Reshaping a nanobody against an OsmC family peroxiredoxin

The target is a bacterial peroxiredoxin of the OsmC family, a group of enzymes that break down peroxides.

Target sequence: MYEVAVGYQSSSKYKVTSLGYEVAVDFPKPDGSIDGITPPALFLASLGSCLAVYLERYLRGAKIKFDNFSINVKSDICKESPRYLKTIDVIIELKGADIDSRRKEALLEFVKNCPVHNTLTQAPTVNVSL

Starting nanobody: QVQLVESGGGLVQAGGSLRLSCAASGSVSSIYNVGWYRQAPGKERELVAAINLDFGDIYYADSVKGRFTISRDNAKNTVYLQMNSLKPEDTAVYYCAAIENLYLRTYWGQGTQVTVSS

Structure prediction before any mutation:
């Protein structure tokens, strides 16, 4: 079972707890200063992290050597109601790997099968109670 | 890297208007906050207006509320400060500042002089 606790700390500031780790959540002040990560950024981080796990599994399973990789995940929030992350763009940078176009297609198909990506496409039921 | 170029400053009579522009280039997709600051001689730099590019929230200092309007043109990567009903006390160098998302680096323009004569 996956579990996350979100606790109120002060106005606009929350503490996220899971597996003994803590993440500070905040919203920017008018000068742009911030003392934590934003909820949309946490959402994008979850997707990026899951893709990273599957990227590494593909590279190792296909015995492809690599020096490093990084994943950048970007989105704009829809300005119309309801607000949501309309388009999520993922850019994978892979360094020191020799991958032809056929393997590149297989890699992309494999990483898109990560559970977080699948959750976005399966539209899970969300129950909220008080 | 982000580069900011301010324009639109100048000399104007009290009660007049000016429109400042802050054009951004480089890694602009990472910018989440743009602010207009001003610094008069012998004073500290103060925040005048700001816009959050992710949520759209807008801030104005009390001294300019109702007279200044911040806006943006995403297609041009440009943020504007419309300054109406200008007063001699608005005389300052105006700077735009942009804050990037990943590392919270702040990029400053070189400033544009605004002078309001009585």
């Amino acid at each position: 079972m996956y579990e996350v606790a979100v606790g109120y700390q002060s106005s606009s500031k929350y503490k996220v707890t899971s597996l003994g780790y803590e993440v500070a959540v905040d919203f920017p002040k008018p000068d742009g200063s911030i003392d934590g990560i934003t909820p949309p950024a946490l959402f994008l981080a979850s997707l990026g992290s899951c893709l990273a796990v599957y990227l590494e599994r593909y590279l190792r399973g296909a015995k492809i050597k690599f020096d490093n990789f990084s994943i950048n995940v970007k989105s704009d929030i829809c300005k119309e109601s309801p607000r949501y992350l309309k388009t999520i763009d993922v850019i994978i940078e892979l360094k020191g790997a020799d991958i032809d176009s056929r393997r590149k297609e297989a890699l992309l198909e494999f990483v898109k099968n990560c559970p977080v990506h699948n959750t976005l496409t399966q539209a899970p039921t969300v129950n909220v109670s008080l | 890297q982000v580069q900011l170029v301010e324009s639109g400053g100048g000399l104007v009579q009290a009660g007049g208007s000016l429109r400042l522009s802050c054009a951004a280039s480089g890694s602009v997709s990472s910018i989440y906050n743009v602010g207009w600051y001003r610094q008069a001689p012998g004073k500290e730099r103060e925040l005048v207006a700001a816009i959050n590019l992710d949520f759209g929230d807008i801030y104005y200092a009390d001294s300019v509320k109702g007279r200044f309007t911040i806006s943006r043109d995403n297609a041009k990567n440009t943020v504007y400060l419309q300054m109406n009903s200008l007063k001699p006390e608005d005389t300052a160098v105006y700077y735009c500042a942009a804050i990037e998302n990943l590392y919270l680096r702040t990029y400053w323009g070189q400033g544009t002089q605004v002078t309001v004569s009585s």

The site centers on a target loop running from Phe27 to Ile34, with a second patch around Ile77. The nanobody approaches with its three binding loops, CDR1, CDR2 and CDR3, and a little of its framework. Its residues are numbered sequentially, without an antibody numbering scheme.

All structures and binding effects here come from computation, with nothing measured. Each variant is built on the baseline, the best design so far, and every substitution is in the nanobody.

We begin in CDR2, with alanine in place of Asp54 and phenylalanine in place of Tyr59. Asp54 grazes the target's Ile77, while Tyr59 rests against its Pro30. This variant is predicted to associate far less readily than the baseline. It has no reliable modelled pose, so there are no new contacts to inspect. Phenylalanine keeps the ring and drops only the hydroxyl, but losing Asp54 could also be responsible.

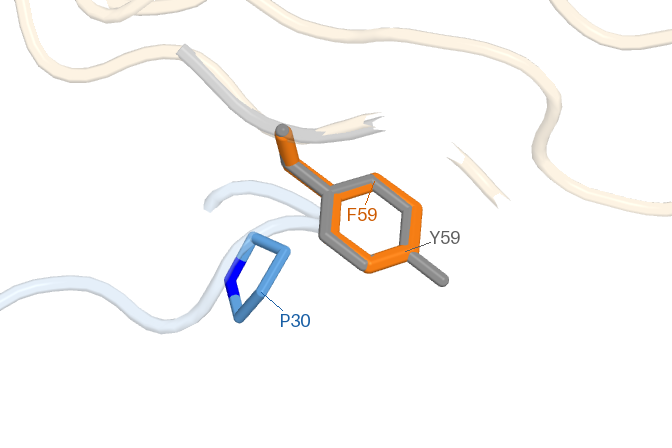
Phenylalanine in place of Tyr59, laid onto the baseline pose by the target's Pro30, with the old side chain gray, the new one orange and the target blue. Each close-up shows one of several predicted models, with close polar atoms joined by dashes; the text counts only contacts that most of the models share.

Next come aspartate in place of Asn52, which brushes the target's Pro28, and threonine in place of Tyr59, the partner of its Pro30. Predicted binding is greatly diminished, and the complex cannot be modelled with confidence. Aromatic rings stack well on proline, and threonine may be too short to compensate. The added charge at 52 is another suspect.

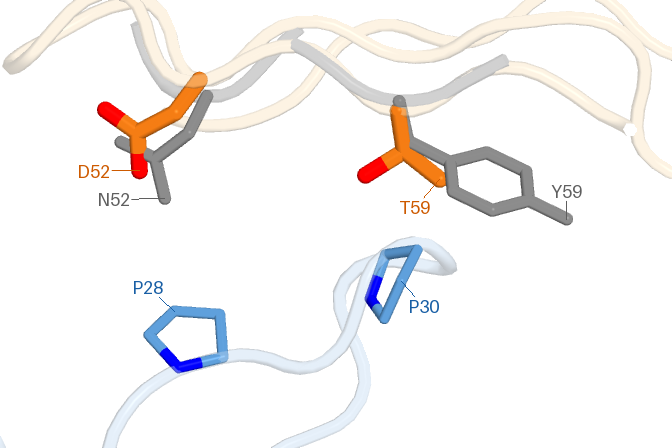
Aspartate at 52 and threonine at 59, laid onto the baseline pose near the target's Pro28 and Pro30.

Another variant has tyrosine in place of Phe55 and asparagine in place of Tyr59. Phe55, in CDR2, lies against the target's Phe27 and Ile77, and Tyr59 covers its Pro30. With these applied, binding is expected to fall sharply. No dependable pose emerges. Both substitutions bring polar groups to nonpolar contacts, which may be the cost.

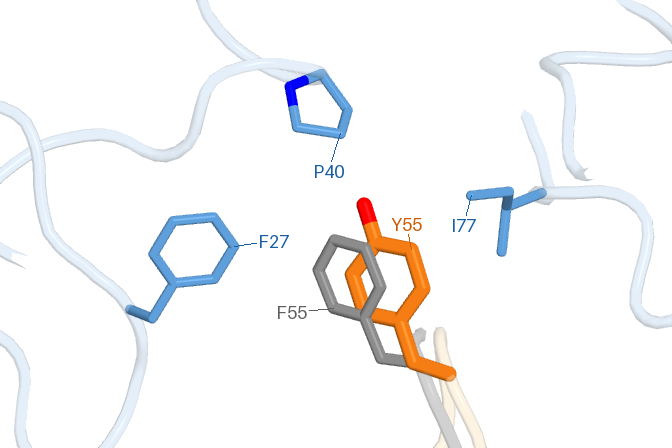
Tyrosine in place of Phe55, laid onto the baseline pose among the target's Phe27, Pro40 and Ile77.

Now glutamine goes in place of Ser29, a CDR1 residue just reaching the target's Lys74, and tryptophan in place of Tyr59 at the target's Pro30. The model has this variant associating much less readily than the baseline, with its placement uncertain. If position 59 is the cause, an aromatic ring alone is not enough, and tyrosine's particular shape or hydroxyl may matter.

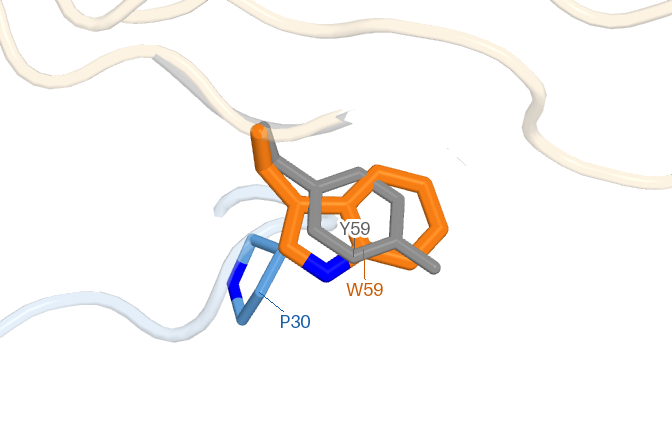
Tryptophan in place of Tyr59, laid onto the baseline pose beside the target's Pro30.

Here phenylalanine in place of Tyr59 is examined with aspartate in place of Leu102. The tyrosine contacts the target's Pro30, and the leucine, in CDR3, skims its Asn72. Computed binding is heavily diminished, again without a trustworthy pose. Phenylalanine at 59 has now fared badly with different companions, which points toward the missing hydroxyl without proving it.

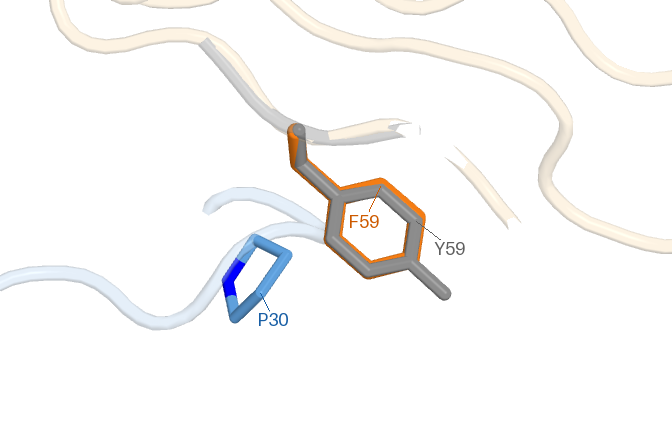
Phenylalanine in place of Tyr59, overlaid on the baseline pose next to the target's Pro30.

The following variant puts glutamine in place of Phe55, at the target's Phe27 and Ile77, and phenylalanine in place of Tyr59, at its Pro30. With this pair, predicted binding is greatly reduced. The model finds no convincing arrangement. Glutamine seems a poor match for a greasy patch, though the recurring change at 59 could account for the result by itself.

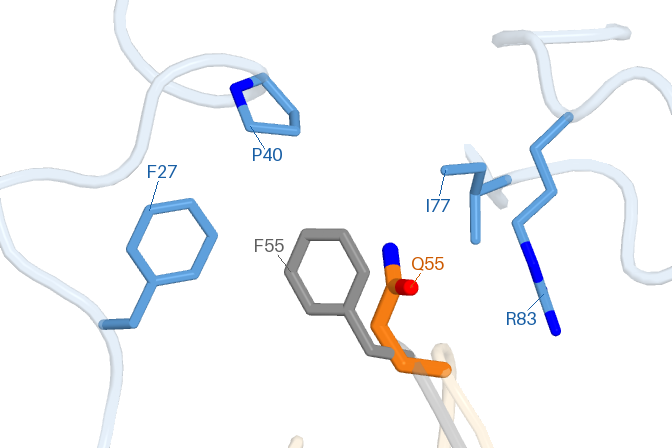
Glutamine in place of Phe55, laid onto the baseline pose with the target's Phe27, Pro40, Ile77 and Arg83.

Then we have tryptophan in place of Phe55 and asparagine in place of Ile99. Phe55 meets the target's Phe27 and Ile77, while Ile99, in CDR3, sits against its Gly32. This variant is predicted to associate more readily and becomes the baseline.

Trp55 keeps the target's Ile77, trades Phe27 for Arg83, and hydrogen bonds to that arginine through its own backbone. Asn99 stays on the target's Gly32 and adds a hydrogen bond to the backbone of its Asp31. The nanobody's Ala50 also settles against the target's Pro30. A broad ring suits both isoleucine and the flat end of arginine, and an amide suits exposed loop backbone, so either substitution could be helping.

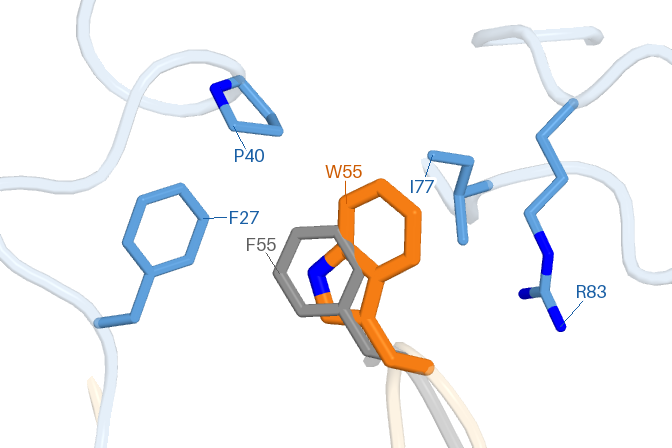
Tryptophan in place of Phe55, with the target's Phe27, Pro40, Ile77 and Arg83.

On this baseline, glutamine in place of Asp54 is paired with serine in place of Tyr103. Asp54 now lies near the target's Asp76, a like charge, and Tyr103 in CDR3 has no lasting contact. Predicted binding is diminished. Gln54 removes the charge and makes a backbone hydrogen bond to the target's Lys79, while Ser103 stays clear. However, the nanobody's Ala50 leaves the target's Pro30, and its Leu104 leaves the target's Ile34. Those losses may outweigh the local gain.

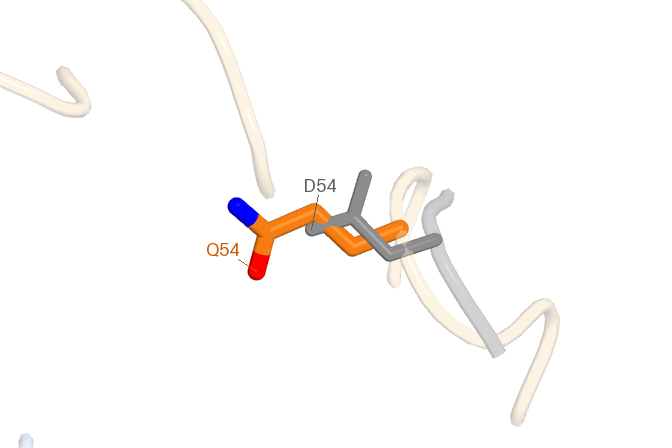
Glutamine in place of Asp54, with no target residue close enough to be drawn.

Next is tryptophan in place of Asp54, the neighbor of the target's Asp76, with isoleucine back in place of Asn99, which touches the target's Gly32 and bonds to its Asp31 backbone. With these applied, modelled binding is reduced. Trp54 lies against the target's Pro28, Thr38 and Ile77, and Ile99 retains Gly32 but cannot make the side-chain hydrogen bond. The nanobody's Ala50 contact and the bond from its Trp55 to the target's Arg83 also vanish. The extra bulk may displace CDR2, or the amide at 99 may be missed.

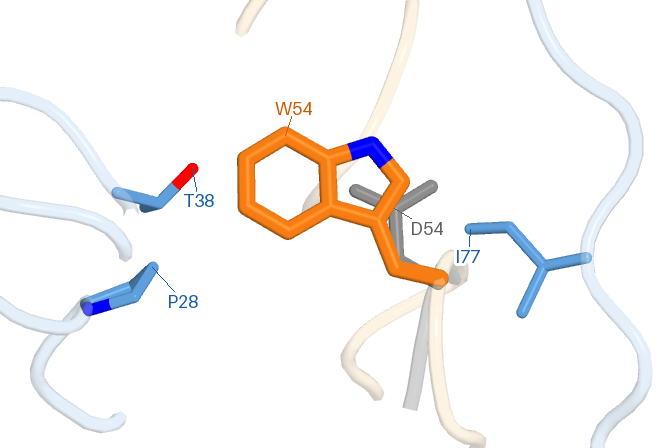
Tryptophan in place of Asp54, beside the target's Pro28, Thr38 and Ile77.

Another variant has aspartate in place of Val28 in CDR1 and leucine in place of Ile58 in CDR2. Neither old residue touches the target consistently. The variant is expected to associate more readily, and both substitutions carry forward. Asp28 hydrogen bonds through its backbone to the target's Lys74, while Leu58 remains out of contact. A negative charge near lysine is plausibly helpful, although no salt bridge appears and the leucine could act indirectly.

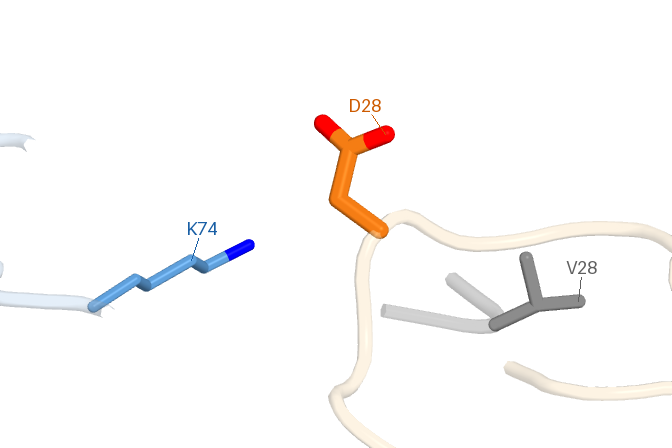
Aspartate in place of Val28 near the target's Lys74, with the previous nanobody laid onto the new pose.

Here we examine tyrosine in place of Asp57, which has no regular target partner, and valine in place of Tyr59, still on the target's Pro30. Predicted binding is greatly diminished, and the pose is unreliable. Valine is nonpolar but lacks tyrosine's reach and hydroxyl, and a new tyrosine nearby apparently cannot stand in.

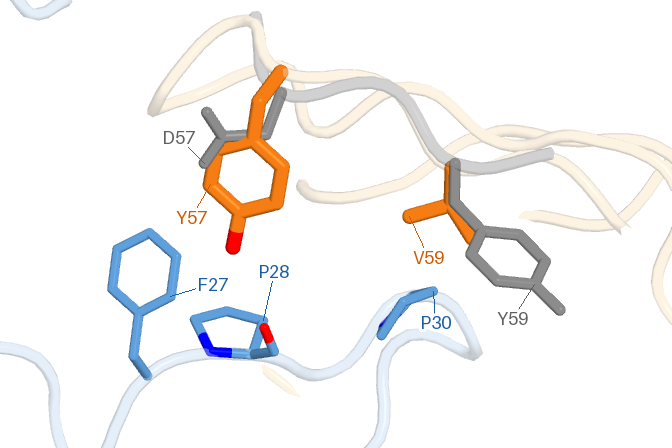
Valine at 59 and tyrosine at 57, laid onto the baseline pose by the target's Phe27, Pro28 and Pro30.

A broader variant puts histidine in place of Tyr32, aspartate in place of Asn52, tyrosine in place of Leu53 and alanine in place of Asp54. Tyr32, in CDR1, rests on the target's Pro28 and Gly32 and hydrogen bonds to that glycine's backbone. Asn52 and Leu53 lightly touch the target's Pro28 and Lys79 respectively, and Asp54 sits near its Asp76. With all four applied, computed binding drops steeply, leaving no credible pose. Tyr32 has the most to lose, since histidine is shorter, but the blame cannot be separated.

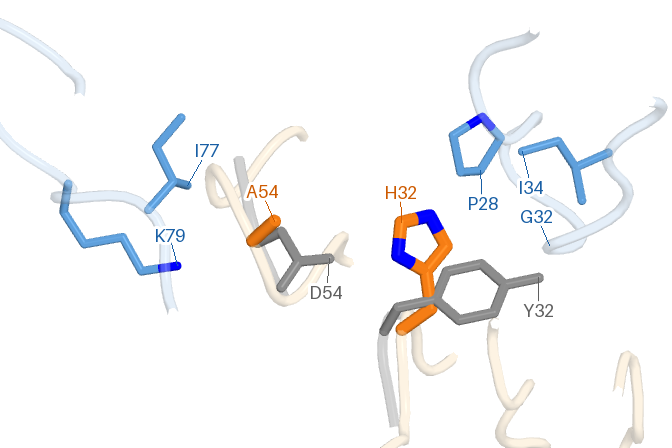
Histidine at 32 and alanine at 54, laid onto the baseline pose with the target's Pro28, Gly32, Ile34, Ile77 and Lys79.

Now methionine goes in place of Asp28, which bonds to the target's Lys74, and tryptophan in place of Leu104, which leans on its Ile34. This variant is predicted to associate far less readily than the baseline. Neither new residue keeps a stable contact. Methionine gives up the charge near the lysine, and the rigid tryptophan may fit poorly where leucine sat.

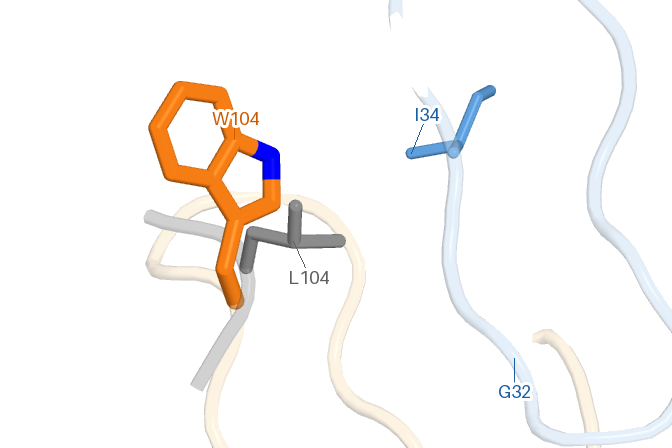
Tryptophan in place of Leu104, with the target's Gly32 and Ile34.

Here methionine in place of Ala50 accompanies valine in place of Leu104. The old residues contact the target's Pro30 and Ile34 respectively. Expected binding is severely diminished, and no pose is well supported. Methionine may crowd the proline where alanine fits snugly, and valine's short, branched shape may suit position 104 poorly.

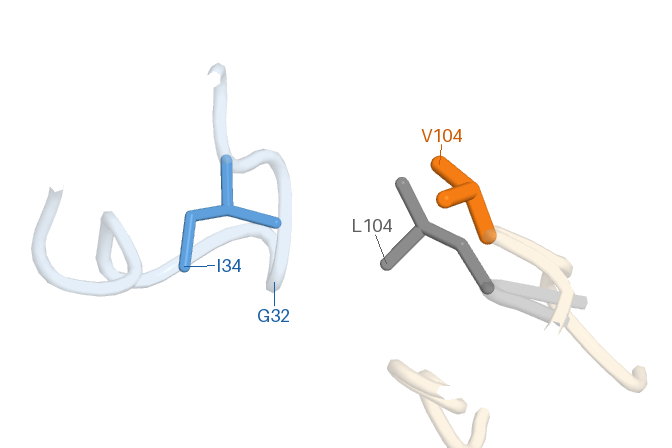
Valine in place of Leu104, laid onto the baseline pose near the target's Gly32 and Ile34.

Then come glutamine in place of Asp54, serine in place of both Asn101 and Tyr103, and arginine in place of Leu104. Asp54 is close to the target's Asp76 and Leu104 is against its Ile34, while the other two have no persistent contact. With these applied, predicted binding is enhanced, and the variant becomes the baseline.

Gln54 brushes the target's Pro28 and Ile77, Arg104 only grazes its Ile34, and neither serine engages. These light contacts do not explain the gain, though relief of charge repulsion may contribute. Gln54 and Ser103 fared worse together earlier, so their effect seems to depend on Ser101, Arg104 or the intervening changes at 28 and 58.

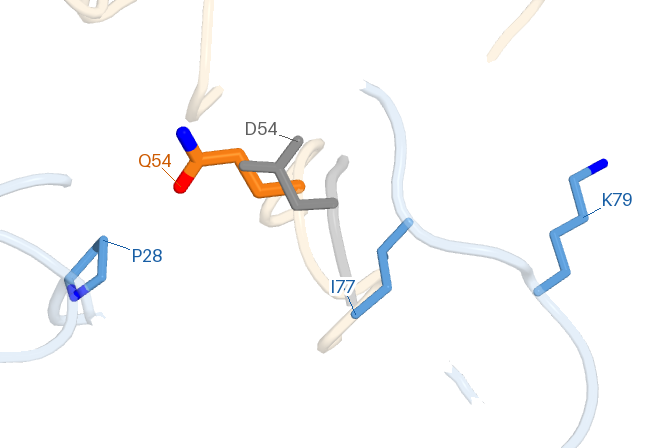
Glutamine in place of Asp54, with the target's Pro28, Ile77 and Lys79.

That variant is the best overall, with a confidently modelled interface and far better predicted binding than the start. It carries Asp28, Gln54, Trp55, Leu58, Asn99, Ser101, Ser103 and Arg104.

Final nanobody: QVQLVESGGGLVQAGGSLRLSCAASGSDSSIYNVGWYRQAPGKERELVAAINLQWGDLYYADSVKGRFTISRDNAKNTVYLQMNSLKPEDTAVYYCAANESLSRRTYWGQGTQVTVSS

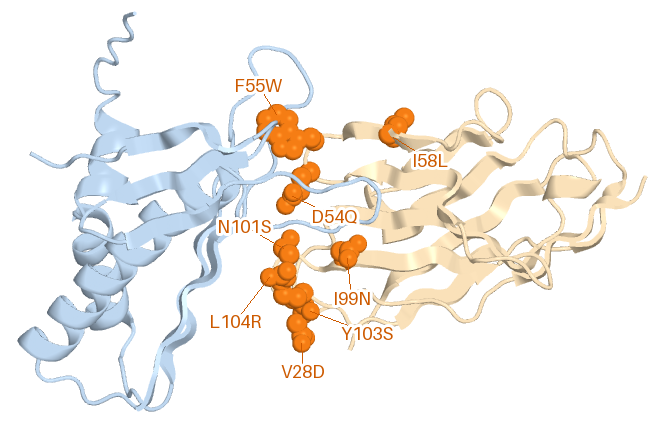
The whole final complex, with the target pale blue, the nanobody pale orange and the side chains that differ from the start as orange spheres.

The predictions favor a nanobody that closely surrounds the target's loop from Pro28 to Gly32. The target's Pro30 is covered by tyrosine at 59, a small alanine at 50 and the framework's Leu47, which also meets the target's Asp31. Tyrosine at 32 and asparagine at 33 supply hydrogen bonds to the loop's backbone. Asparagine at 99 sits against the target's Gly32, though its earlier hydrogen bond is not evident in the final model. On the second patch, the favored residue is a large aromatic, tryptophan at 55, spanning the target's Ile77 and Arg83.

At the edges, the predictions lean more tentatively toward aspartate at 28, neutral glutamine at 54 and flexible arginine at 104. They disfavor variants that replace Tyr59, even with another aromatic, as well as those that shorten Tyr32, enlarge Ala50, put aspartate at 52, or bring tryptophan to 54 or 104. Every substitution came with others, so these are patterns across variants, and the most consistent is to keep tyrosine at 59 against the target's Pro30.